Fitting a Helical Minibinder to the Chaperone FliS

Let us begin with a phenylalanine. It sat on a helix of our target, the flagellar secretion chaperone FliS from Candidatus Paracaedibacteraceae, offering its flat ring amid a stretch of nonpolar side chains bordered by charges.

The target sequence was: MYNAQMRQYHKAEVVTASQMVQVAILLDHCAGLLRRAKVAIETKDYEQRHHCIDKVMVIISSIQSSLVVDRSPEIAEISAFFNNIVTFLLEVTLKEDTNLCEQVQIALSEMASIWRLADSHKSSPNKTDVSPVSDSMIMNI

The starting binder, a 79-residue design with two helices, was: NDDDIELLDDLLELEGKLMKKIIEKAIKKIEKVKKDDDANEEKIDKLAEQATRKIILKSQLFKILIILFKMFIKNKKNN

The predicted pose of the binder on its target:
Amino acid sequence: MYNAQMRQYHKAEVVTASQMVQVAILLDHCAGLLRRAKVAIETKDYEQRHHCIDKVMVIISSIQSSLVVDRSPEIAEISAFFNNIVTFLLEVTLKEDTNLCEQVQIALSEMASIWRLADSHKSSPNKTDVSPVSDSMIMNI
Amino acid sequence: NDDDIELLDDLLELEGKLMKKIIEKAIKKIEKVKKDDDANEEKIDKLAEQATRKIILKSQLFKILIILFKMFIKNKKNN
């Protein structure tokens, strides 16, 4: 019997699911920090703005470091998204652009939803959800 | 798998509809500014810039969604 093969499959799936959920949790936390950064810009609390955006930058850097293991074209597209996020956050800091801050916040929340959706499909192979796009992506148009 | 191919086609169609909605919404906002304040080029430029940034971010999110979906299909073949 191939009990070792079944054990290997379950072990890999659980580890992968934990990593995806951890990334999703970190991205939602970043969205919360950016909501606070937007308020800090509006109230001219530059210390709080810097604190919030700096924490987001550190978290994004950590996520990017964990993604560069095999440098596949798929990982490169994900890394390009986070590179854009970093560039936009530098622009938020320089221009105090609250609209851009909100757009980045929403994009990170949507990415978190995408990561959770991908994890859900791995754990439930008989799931037939045909619309993986979250309501937040649709509502924020 | 025919169901997976159909889902991929639905995702691509949804991306197109969302991009069209973003562009249409931006055009309506710009037209309203031109009616209310036809000389305000700075306000029009900001609206165009905001729409462009939203398009860039949504396009990247759709690319990543499709990538993760394709990886899910590959893993599904083991069941």

That phenylalanine was the target's F81, and the binder's second helix lay across it. Each step mutated the best design so far, which I will call the parent sequence. Every structure and every change in binding I describe was computed, and none was measured.

The first step was L57Y, and predicted binding strength fell far below the parent's. The binder's L57 had nestled against target F88, Q103 and A107. With tyrosine, no reliable bound arrangement emerged, so we can only infer that the larger ring was hard to accommodate.

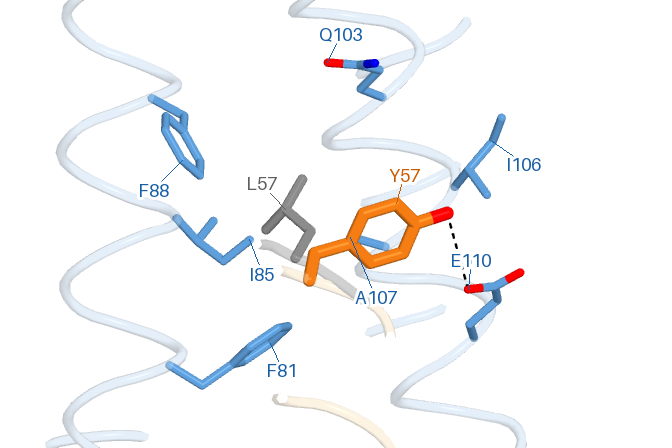
L57Y near target F88, Q103 and A107, with the old side chain gray, the new one orange and target residues blue. Only one of the repeated predictions is pictured each time, with dashes for its possible hydrogen bonds; the text follows the consensus of the predictions, so the two can differ.

Next came I67L, and the predicted verdict was an equivalent binder. On the second helix, leucine kept isoleucine's contacts with target E74 and E77 and also reached P73. This polar rim apparently cared little where the side chain branched. The parent stayed.

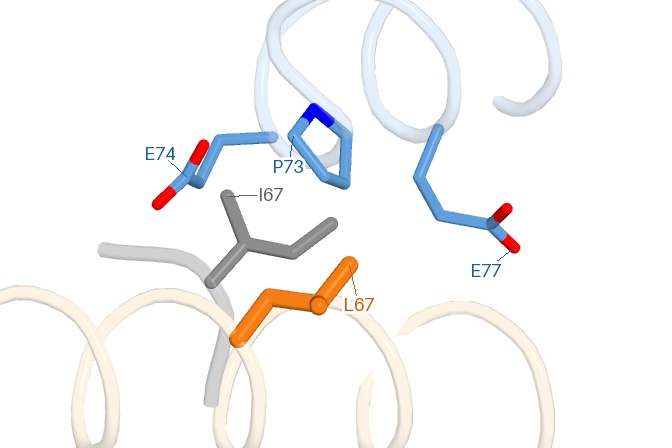
I67L beside target P73, E74 and E77.

For binding to the target, F72E was predicted to be neutral. The phenylalanine, late in the second helix, had rested on target H121 and K122. Glutamate still touched H121 and hydrogen-bonded to the K122 backbone, perhaps a fair exchange for the ring. It was not kept.

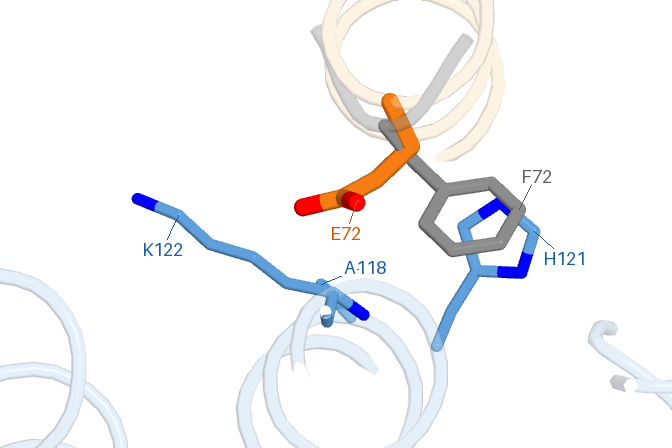
F72E beside target H121 and K122.

With L14F, on the first helix, computed binding seemed level with the parent. Leucine had touched target V133, and the larger phenylalanine reached I138 as well. The added nonpolar contact brought no clear benefit, and leucine remained.

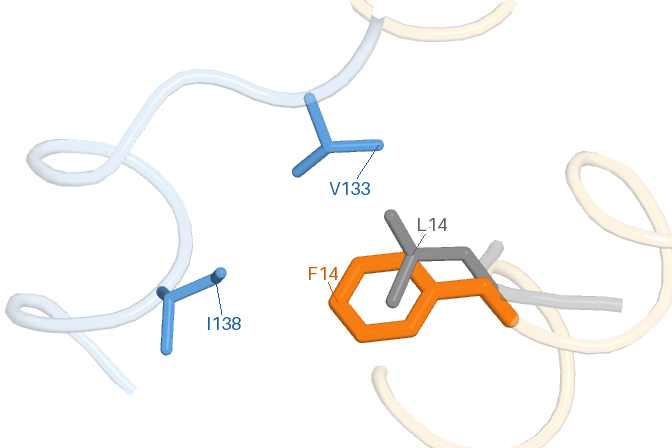
L14F near target V133 and I138.

I64V+K74R yielded a binder predicted to be about as good as its parent, and was set aside. The binder's I64 had lain against target I78, F81 and M111. Valine, a carbon shorter, let go of F81, while binder L68 picked up target W115, possibly compensating. Neither lysine nor arginine at binder position 74 engaged the target steadily.

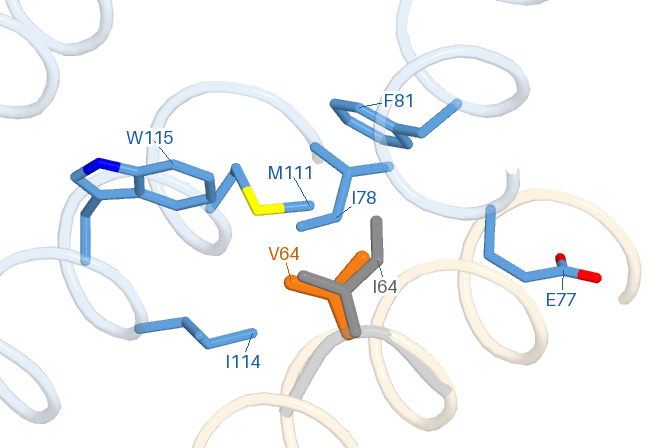
I64V among target I78, F81, M111 and W115.

L11I+L61E was neutral for predicted binding. On the first helix, position 11 lost its contact with target P132. On the second, L61 had been surrounded by target F81, A107, E110, M111 and I114, and glutamate retained only E110 and M111 while bringing like charges together. You might expect a penalty, and the contacts did not explain its absence. The parent was unchanged.

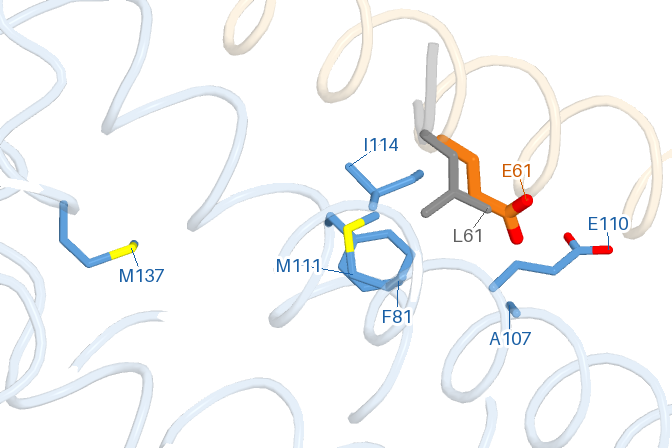
L61E among target F81, A107, E110, M111 and I114.

For Q50K+R53S, modelled binding came out weaker than the parent's. The binder's Q50 had touched target N99 and made a backbone hydrogen bond with Q103. Its R53 had laid its long side chain on target F88 and L100 and formed salt bridges with E91 and D97. Serine could hardly do either job, but the variant had no dependable pose, and the two mutations could not be separated.

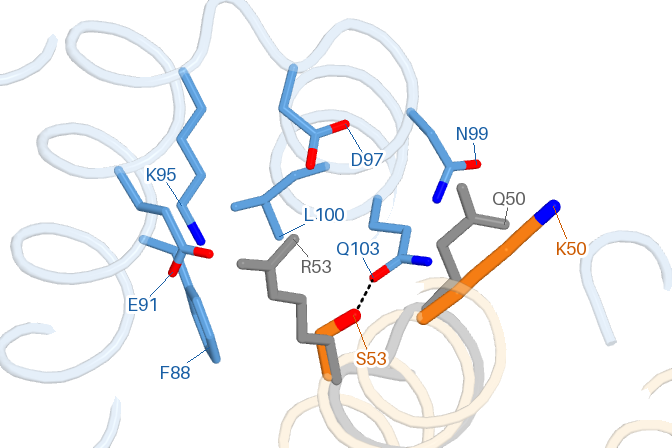
Q50K+R53S near target F88, E91, D97, N99, L100 and Q103.

The prediction for Q50Y+I56N was an impaired binder. Tyrosine preserved glutamine's contacts with target N99 and Q103. Asparagine gave up isoleucine's glancing touch on target N84, and the neighboring binder L57 slipped off Q103. Asparagine is a poor helix former and may have disturbed this stretch, though it was not tested alone.

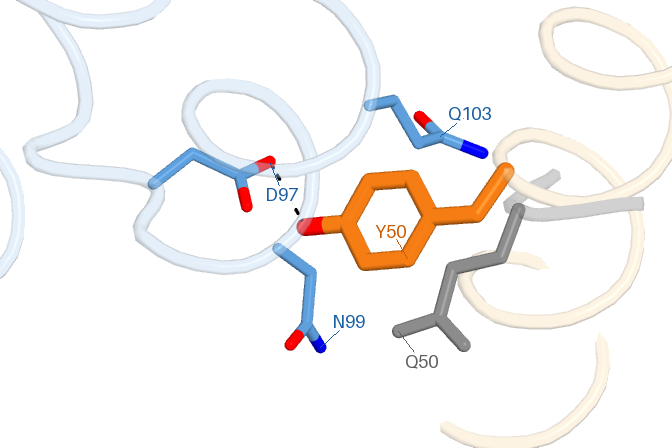
Q50Y near target D97, N99 and Q103.

L12E+E15A was predicted to benefit binding. Neither position, both on the first helix, had steady contact with the target before or after. Elsewhere, however, binder L11 gained target V130, binder K54 hydrogen-bonded to the backbone of target I141, and binder L68 reached target W115. Removing a possibly exposed leucine and adding a helix-friendly alanine may have helped the binder settle. The pair was carried into the new parent sequence.

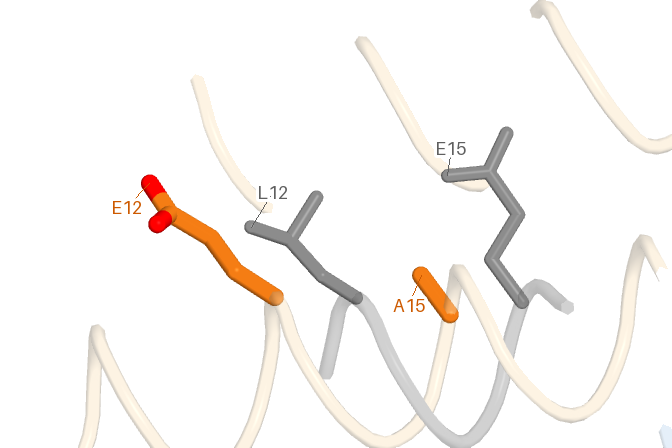
L12E+E15A on the binder, with no target residue close enough to draw.

Against this parent, K54I+F69Q seemed level in predicted strength. On the second helix, isoleucine traded lysine's hold on target I141 for contact with Q103. Glutamine replaced a ring spread over target L117, A118, H121 and T128 with a hydrogen bond to H121. Gains and losses may have cancelled, and neither mutation was retained.

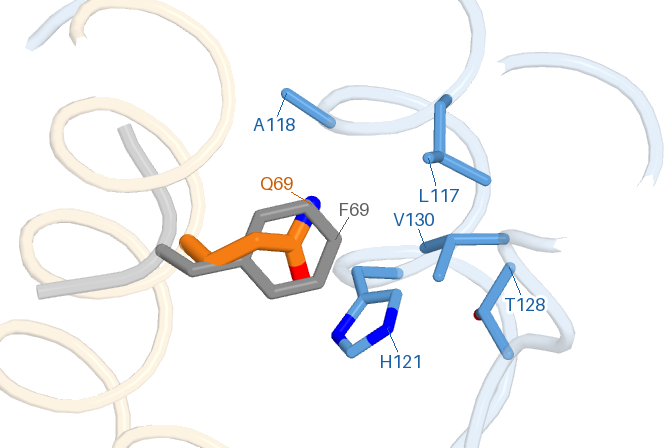
F69Q near target L117, A118, H121 and T128.

K25R+L57Y was judged a poorer binder in the computation. Arginine, on the first helix, kept target I141 and added a hydrogen bond to the I138 backbone. But where binder L57 had touched target F81, F88, Q103 and A107, tyrosine held only A107, and nearby L61 lost that alanine. Since L57Y had also fared badly alone, it was the likelier cause.

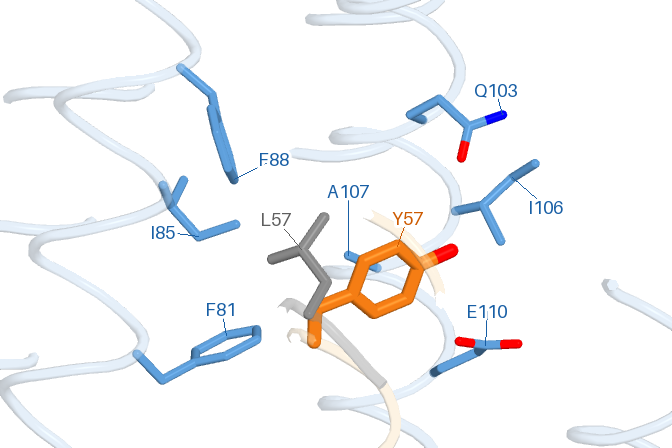
L57Y near target F81, F88, Q103 and A107.

For predicted binding, L61I was beneficial. Isoleucine kept leucine's contacts with target F81, A107, M111 and I114 and shed those with E110 and M137. Meanwhile binder I64 and L68 both gained target I114. Branching closer to the backbone perhaps let this whole face of the helix sit more snugly. L61I joined the parent sequence.

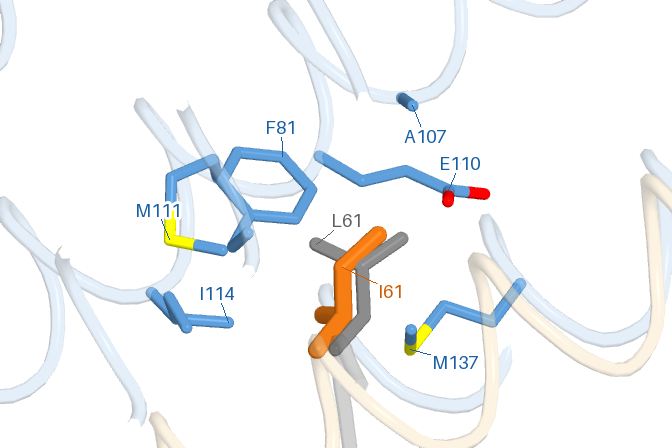
L61I among target F81, A107, M111 and I114.

With R53N+I64V, expected binding strength dropped below the parent's. Asparagine still touched target F88 and L100 but lacked arginine's salt bridges to E91 and D97. Valine lost target F81 and I114, and binder I61 came off F81 too. Valine had been tolerated earlier, which pointed toward the missing charge, although that had been in a different parent.

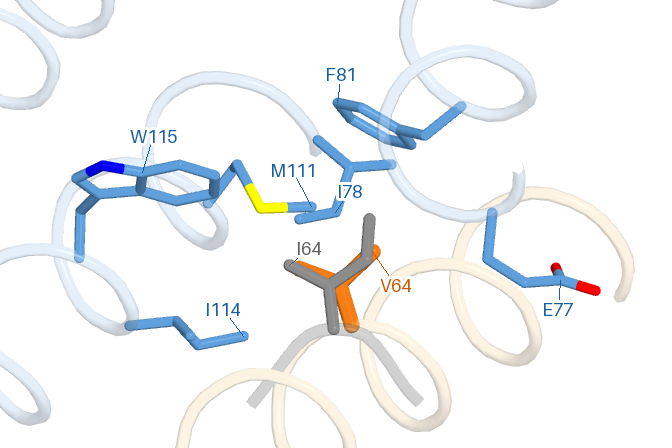
I64V among target I78, F81, M111 and I114.

M71I gave an equivalent binder, by prediction, and was left behind. Methionine, toward the end of the second helix, had reached target E74 and I75. The shorter isoleucine only grazed E74, while binder F72 found target P125. The methionine's reach seemed dispensable.

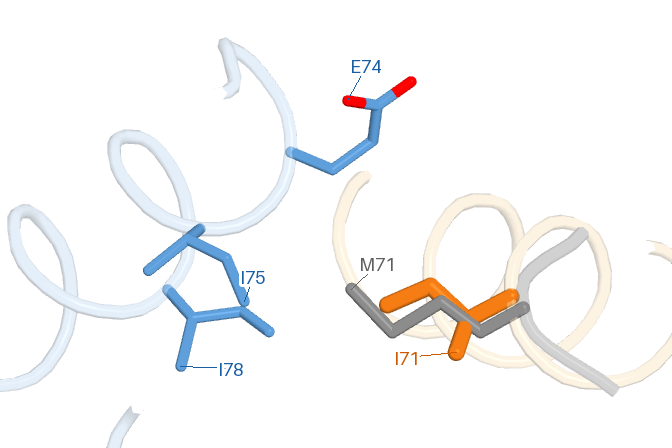
M71I near target E74 and I75.

F62L+L68M was predicted to be detrimental. Binder F62 had leaned on target M137, and leucine made no lasting contact. At position 68, methionine met the same target residues as leucine, I114, W115 and A118, though neighboring binder I64 and F69 lost I114 and L117 respectively. Either the missing ring or the more flexible methionine could have been responsible.

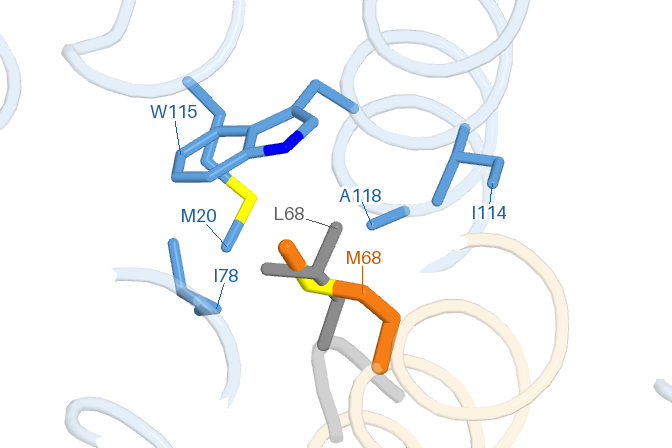
L68M against target I114, W115 and A118.

For I56W+I64F, modelled binding was far weaker than for the parent. Tryptophan spread over target F81, N84 and F88, where isoleucine had only brushed N84. Phenylalanine at 64 gained target E77 but lost I114. Hydrogen bonds also vanished, from binder Q60 to target N84 and from binder K54 to target I141. So much bulk around F81 may have pushed the helix out of place, despite the added contact.

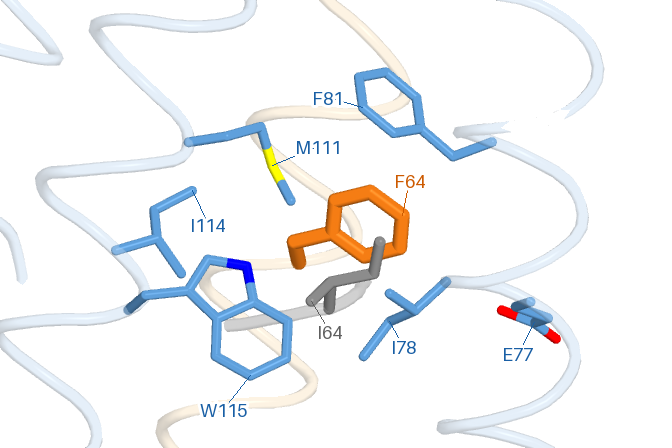
I64F among target E77, I78, F81 and M111.

The computed verdict on I67A+M71I was a comparable binder. Both shorter side chains still touched target E74, while position 67 gave up E77 and position 71 gave up I75. Binder I64 and K70 picked up target E77 and E74 respectively. Again this rim appeared forgiving, and the parent stood.

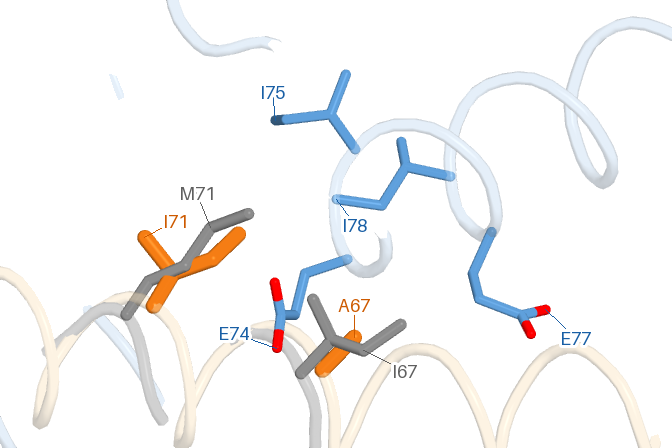
I67A+M71I near target E74, I75 and E77.

For binding to the target, I56F+F62Y was predicted to be beneficial. Phenylalanine at 56 settled on target N84 and F88 without extending to F81 as tryptophan had. Tyrosine at 62 kept a ring against target M137 and added a hydrogen bond to its backbone. The first helix shifted its contacts, and binder Q60 lost its hydrogen bond to target N84. Both rings plausibly helped, though neither was tested alone, and both were kept.

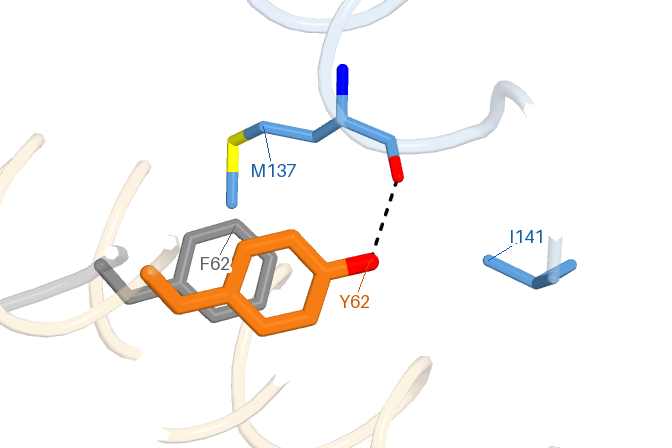
F62Y near target M137 and I141.

That gave the best design overall, L12E+E15A+I56F+L61I+F62Y. It was predicted to bind far better than the starting design, with a confidently modelled interface.

Its sequence was: NDDDIELLDDLEELAGKLMKKIIEKAIKKIEKVKKDDDANEEKIDKLAEQATRKIFLKSQIYKILIILFKMFIKNKKNN

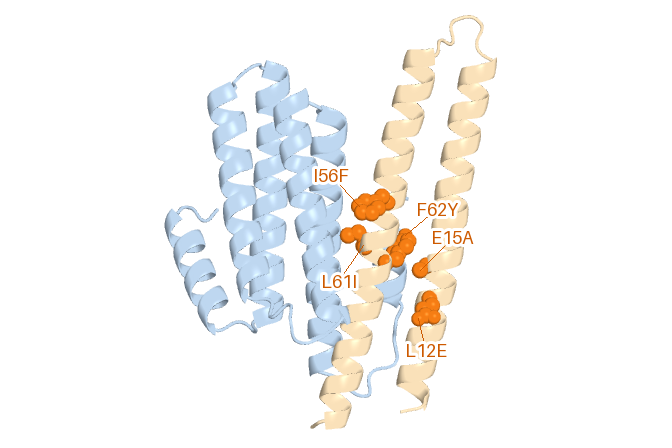
The final complex, with the target pale blue, the binder pale orange and the side chains that differ from the start as orange spheres.

So what did this target want? The predictions favored a helix presenting medium-sized aliphatic side chains to the surface around target F81, A107, M111 and I114: leucine at binder position 57, isoleucine at 61 and 64, and leucines at 65 and 68. At 61, isoleucine beat leucine, although the tolerated glutamate warned against assuming that every contact there was essential. Beside that strip, they favored the pairing of phenylalanine at 56, on target F88, with tyrosine at 62, on the side chain and backbone of target M137.

They also favored keeping arginine at binder position 53, facing target D97, since both variants lacking it declined, albeit with other mutations present. The first helix supplied nonpolar contacts to the target's C-terminal stretch and did better with glutamate at 12 and alanine at 15, away from the interface. Binder positions 14, 67, 71 and 72 accepted the substitutions tried. The clearest thing to avoid, in these predictions, was tyrosine at 57, followed by the bulky combination of tryptophan at 56 and phenylalanine at 64, and the pairing of leucine at 62 with methionine at 68.